Mutating an antibody Fv against NEQ431

The target was the UPF0215 protein NEQ431 from Nanoarchaeum equitans: MKKFARFIGIDDGYFVRNVHKKTKLIGAITKHTILDGVLSREITIDGDDVSEKIIDMIKNSNHYYQIRGIILYGITFAGFNIADVELIYKNLGLPIIIVMERPPKDIFYKAIEKYKPNGIELIKKAGPIYKTKTPFGYTYYQVYGIDKDTASNIINNLAIVSKIPEPARVAHMIARGVTKGDSSKPRAGGDSNPGPAG

Its site combined acidic strand residues, a hydrophobic patch and loops rich in lysine and arginine. Nothing was tested at the bench; all structures and effects on binding were model predictions.

The starting Fv was: VH: QVQLQESGPGLVKPSETLSLTCTVSGGSISDYYVHWVRQAPGKGLEWLGVIYYSGSTDYNTPFTSRLTISVDTSKNQFSLKLSSVTAADTAVYYCARDETTKEYGSGYTWEGYFDYWGQGTLVTVSS VL: EIVLTQSPDFQSVTPKEKVTITCRASQSIGDYIHWYQQKPDQSPKLLIKYASESFSGIPSRFSGSGSGTDFTLTINSLEAEDAATYYCQQSDSWPYTFGQGTKLEIK

Numbering ran sequentially along each chain. Binder residues are marked HC (heavy chain) or LC (light chain), and unmarked residues are the target's. The best design so far served as the template for each variant.

At the start, CDR-H3 supplied much of the interface. HC Lys102 formed salt bridges with Asp11 and Asp12, and HC Tyr104 lay against Ile75, Met100, Pro104 and Phe108. Farther out, HC Asp31 paired with Lys180, and LC Asp31 and LC Glu53 with Arg102.

Variant 1. HC Ser54Glu/Thr101Val/Thr109Val with LC Asp31Ser/Asp92Asn scored slightly above the starting design and became the template. In CDR-L1, serine gave up the salt bridge to Arg102, while LC Asn92 in CDR-L3 kept the main-chain hydrogen bonds to Asp106 and Ile107. The HC positions made little or no contact before or after, so the contacts did not explain the gain.

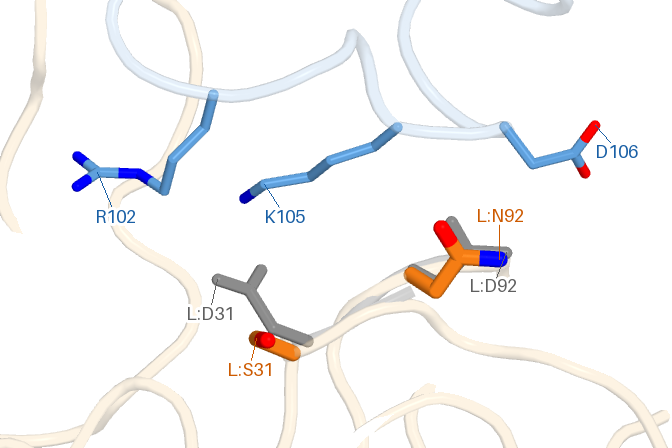
LC Asp92Asn/Asp31Ser with Arg102, Lys105 and Asp106, showing old side chains in gray, new ones in orange and target residues in blue. These views use one predicted model apiece and draw its polar contacts as dashes; the text goes by what most predictions agree on, which may be fewer bonds.

Variant 2. HC Asp58Glu/Lys102Arg came out about level with the template and was not kept. Arginine preserved the salt bridges to Asp11 and Asp12, as expected of another cation, and replaced lysine's packing on Asp11 and Tyr73 with a hydrogen bond to the Tyr73 backbone. HC Glu58 in CDR-H2 only grazed Lys114.

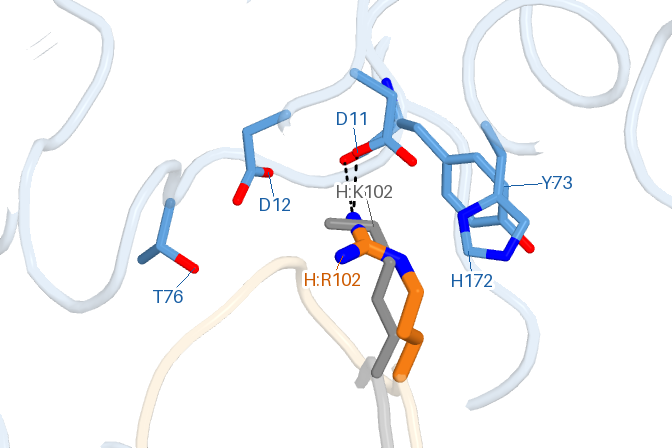
HC Lys102Arg with Asp11, Asp12 and Tyr73.

Variant 3. HC Glu54Ser/Tyr108Leu/Val109Ile left the prediction essentially unchanged, and the template stayed. The Fv moved, and HC Leu108 met Ile107 and Phe108, whereas tyrosine had touched Phe15. HC Ser54 and HC Ile109 both engaged the target's C-terminal tail, without net benefit.

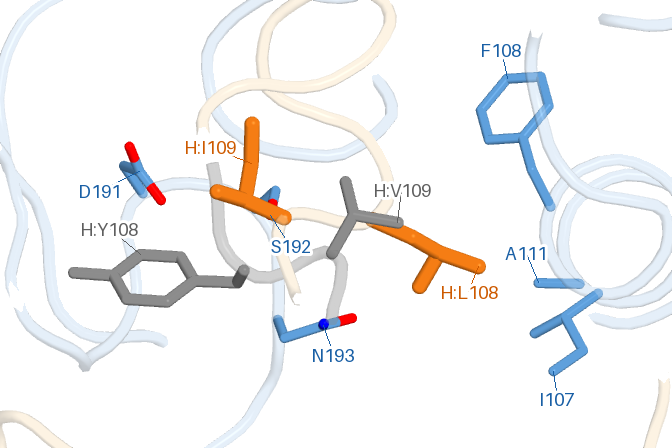
HC Tyr108Leu/Val109Ile with Ile107, Phe108, Asp191 and Ser192, the old binder overlaid on the new pose.

Variant 4. HC Glu54Ser/Val109Ile scored below the template. In an altered pose, HC Ile109 lay along the tail from Pro194 to Ala197, and HC Asp31 lost its salt bridge to Lys180. Packing on a probably flexible tail may have been a poor exchange for that ion pair.

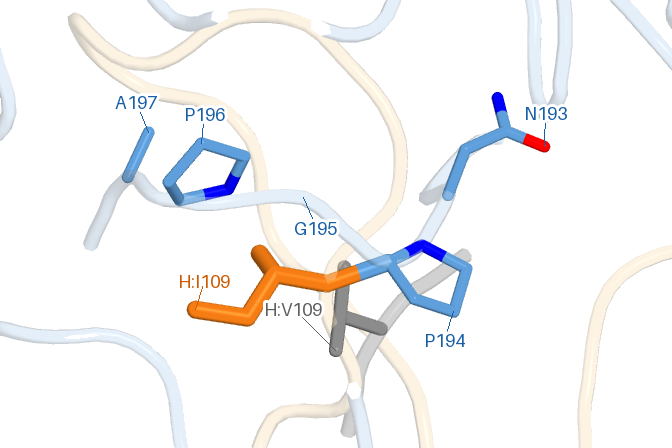
HC Val109Ile with Asn193 through Ala197.

Variant 5. HC Ser106Tyr came out behind in the prediction. This CDR-H3 serine had fitted closely against the loop from Thr76 to Gly79, hydrogen bonding to its backbone. Tyrosine instead took the hydrophobic patch originally held by HC Tyr104, and the repositioned Fv lost the Lys180 salt bridge. The ring was probably too large for the serine's place.

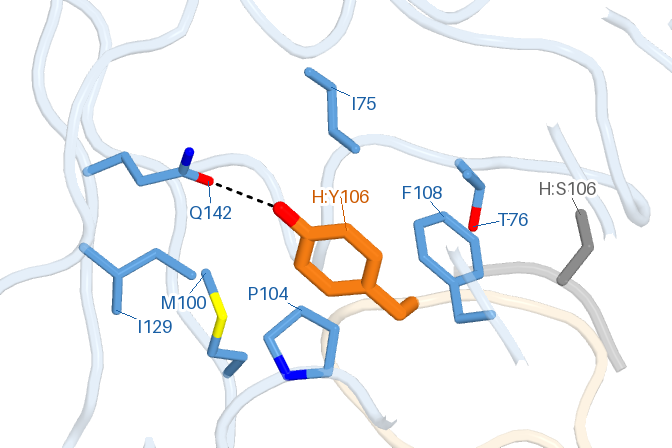
HC Ser106Tyr with Ile75, Met100, Phe108 and Gln142, the old binder overlaid on the new pose.

Variant 6. With HC Glu54Ser/Lys102Arg/Val109Ile, the design scored far below the template. The pose changed, and HC Arg102 held Asp11 but lost Asp12, resting against His172. HC Ile109 reached Ile107 and Phe108, and the Lys180 salt bridge broke. Only arginine distinguished this from variant 4, suggesting that its tolerance in variant 2 depended on the surrounding sequence.

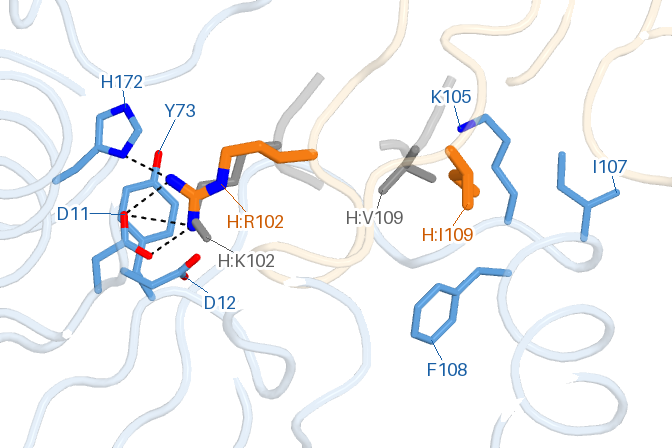
HC Lys102Arg/Val109Ile with Asp11, Asp12, Ile107, Phe108 and His172.

Variant 7. HC Ser56Asp/Trp110Phe came out ahead in the prediction and became the template. In CDR-H2, aspartate packed against Tyr115 and hydrogen bonded to it, where serine had lacked a stable partner. Nearby, HC Glu54 gained a salt bridge to Arg17. The smaller HC Phe110 gave up packing on Ile107 and bonded to Lys105 through its backbone. The new polar contacts plausibly helped, though neither mutation was tested alone.

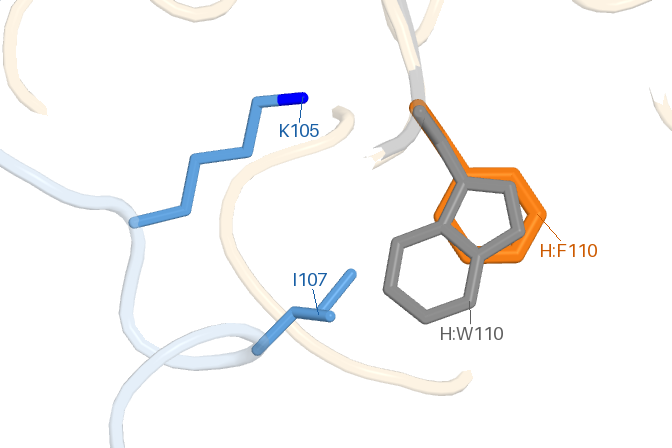
HC Trp110Phe with Lys105 and Ile107.

Variant 8. HC Tyr53Trp/Tyr108Trp scored about the same as the template and was set aside. HC Tyr108 had no lasting contact in this template, whereas the larger indole reached Arg17, Phe80, Ala111 and Tyr115. HC position 53 switched from Val16 to Arg17, and HC Glu54 lost its pairing with that arginine. Gains and losses may have cancelled.

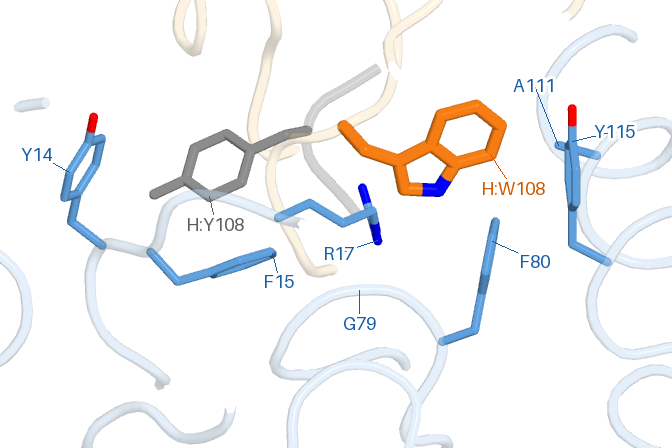
HC Tyr108Trp with Arg17, Phe80, Ala111 and Tyr115.

Variant 9. For HC Tyr104Ala with LC Tyr96Ile, the prediction was roughly a tie, so the template remained. Removing the rings cost the original hydrophobic packing and Gln142 hydrogen bond at the HC position, and most of the Ile107 contact at the LC position. The Fv resettled with HC Ala104 beside Asp11, Asp12 and His172. New salt bridges to Arg187 and Lys114 may have compensated, so the tie did not show that the original pose could spare the tyrosines.

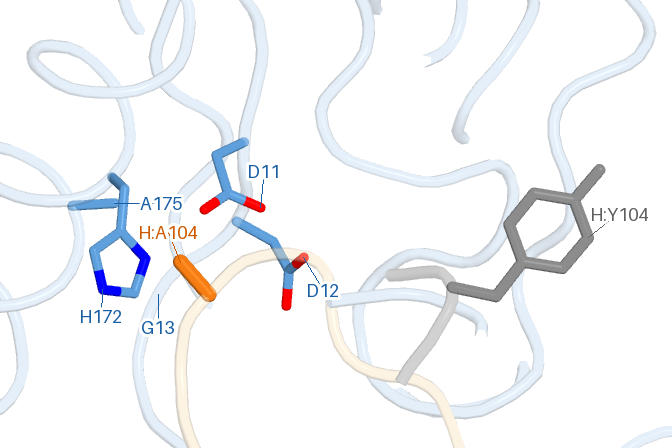
HC Tyr104Ala with Asp11, Asp12 and His172, the old binder overlaid on the new pose.

Variant 10. HC Ser30Thr/Glu54Thr/Thr100Glu/Tyr108Trp finished about even with the template and was not adopted. HC Glu100 took over the Arg17 salt bridge from HC position 54, and HC Trp108 lay against Arg17 and Phe80. Possibly offsetting this, the salt bridges to Lys180 and Asp11 and the hydrogen bonds to Tyr14 and Tyr115 disappeared.

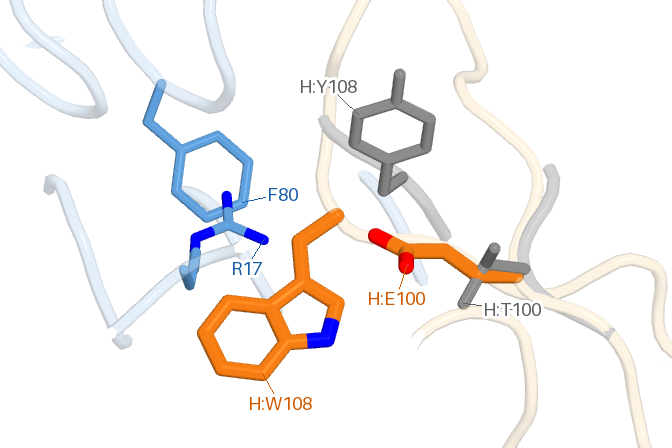
HC Tyr108Trp/Thr100Glu with Arg17 and Phe80, the old binder overlaid on the new pose.

Variant 11. HC Asp56Ser/Val109Ile/Phe110Trp scored below the template. Undoing the variant 7 mutations removed the Tyr115 contacts and the Arg17 salt bridge. HC Trp110 regained Ile107 and HC Ile109 touched Phe108, but this hydrophobic contact apparently did not repay the polar losses.

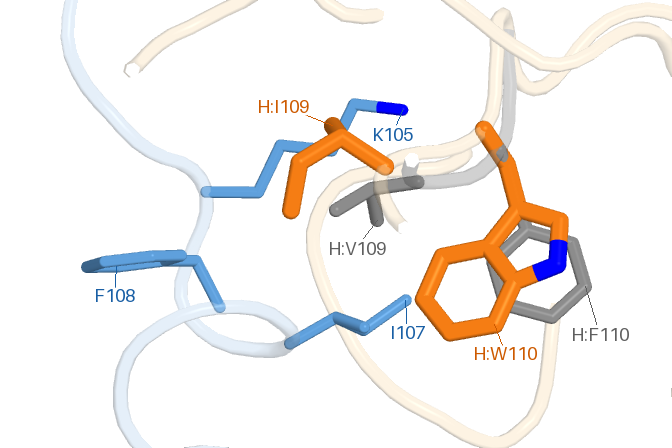
HC Phe110Trp/Val109Ile with Lys105, Ile107 and Phe108.

Variant 12. HC Asp58Glu/Thr100Glu made no appreciable difference to the prediction and was dropped. Neither glutamate found a salt bridge. HC Glu58 lost a faint contact with Lys114, and HC Glu100 merely brushed Lys185, to which threonine's backbone had hydrogen bonded. The Arg17 salt bridge also went, suggesting that it was not essential.

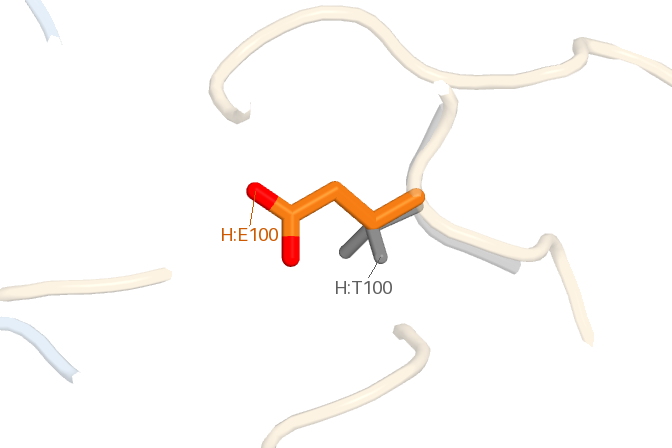
HC Thr100Glu, with no target residue near enough to draw.

Variant 13. HC Thr100Glu/Val101Thr/Tyr108Trp/Val109Ile came out slightly ahead in the prediction and was carried forward. Previously idle CDR-H3 positions now packed against the target: HC Trp108 on Arg17 and Phe80, and HC Ile109 on Lys105 and Phe108. HC Glu100 and HC Thr101 only skimmed Lys185, and HC Glu54 lost its salt bridge. Added nonpolar burial could explain the small gain, but both larger side chains had appeared in variants that did not improve, so the credit belonged to the combination.

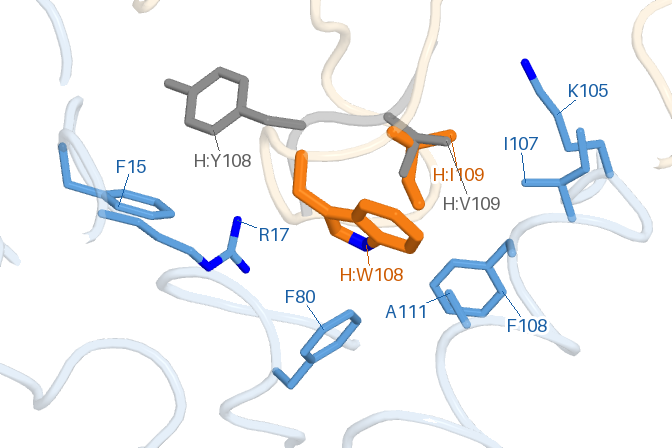
HC Tyr108Trp/Val109Ile with Arg17, Phe80, Lys105 and Phe108.

Variant 14. LC Ser93Met scored slightly below the template. Methionine in CDR-L3 packed against Asp106, which serine had scarcely reached, but a nonpolar chain offers little to a carboxylate. CDR-H3 also lost contacts with Tyr73 and Lys105, which may have accounted for the small decline.

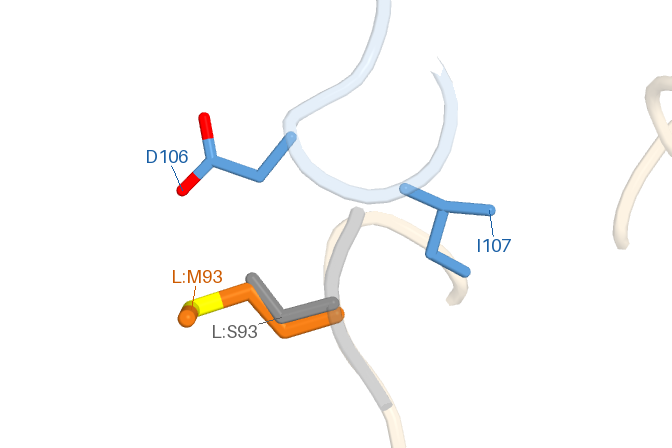
LC Ser93Met with Asp106 and Ile107.

Variant 15. HC Glu54Ser/Asp56Ser/Thr101Tyr came out behind the template in the prediction. HC Ser56 still hydrogen bonded to Tyr115, and HC Ser54 remained peripheral. The bulky HC Tyr101 reached Ser192 and Gly198 in the tail as the Fv shifted, losing packing on Val16 and Tyr73 and the Lys180 salt bridge. Tail contacts again seemed a poor substitute.

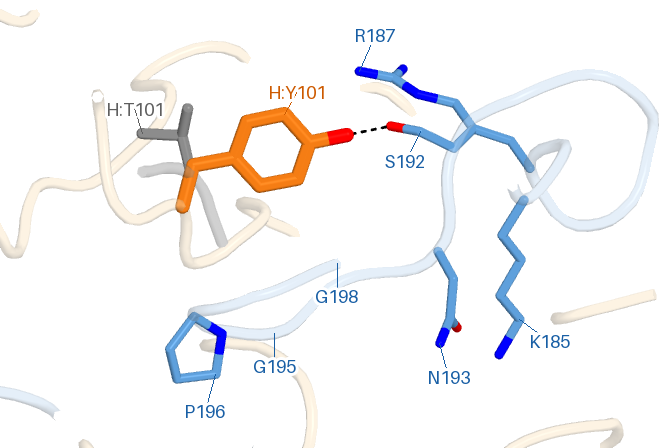
HC Thr101Tyr with Lys185, Ser192 and Gly198.

Variant 13 was the best design overall, scoring far above the start with a confidently predicted interface. It carried HC Ser54Glu/Ser56Asp/Thr100Glu/Tyr108Trp/Thr109Ile/Trp110Phe and LC Asp31Ser/Asp92Asn.

Its sequence was: VH: QVQLQESGPGLVKPSETLSLTCTVSGGSISDYYVHWVRQAPGKGLEWLGVIYYEGDTDYNTPFTSRLTISVDTSKNQFSLKLSSVTAADTAVYYCARDEETKEYGSGWIFEGYFDYWGQGTLVTVSS VL: EIVLTQSPDFQSVTPKEKVTITCRASQSIGSYIHWYQQKPDQSPKLLIKYASESFSGIPSRFSGSGSGTDFTLTINSLEAEDAATYYCQQSNSWPYTFGQGTKLEIK

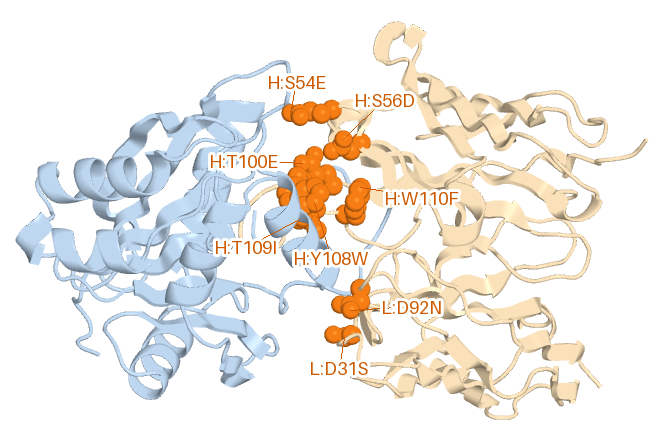
The final complex, with the target pale blue, the binder pale orange and side chains differing from the start as orange spheres.

The predictions favored an interface centered on CDR-H3: lysine at HC 102 for Asp11 and Asp12, and a small polar residue at HC 106 against the Thr76 loop. Tyrosine at HC 104 filled the hydrophobic patch, although a different pose did about as well without it. Around this core, the best design kept acids facing the target's bases: HC Asp31 to Lys180, HC Glu103 to Lys105, HC Glu111 to Lys185 and LC Glu53 to Arg102. LC aromatics covered Arg102 and Ile107.

Predicted gains came in combinations, notably aspartate at HC 56, facing Tyr115, with phenylalanine at HC 110, and more modestly a set including large hydrophobic residues at HC 108 and 109. The predictions disfavored bulk at HC 106, methionine at LC 93 (slightly) and, in one background, arginine at HC 102. They gave no reward for shifting the Fv toward the C-terminal tail.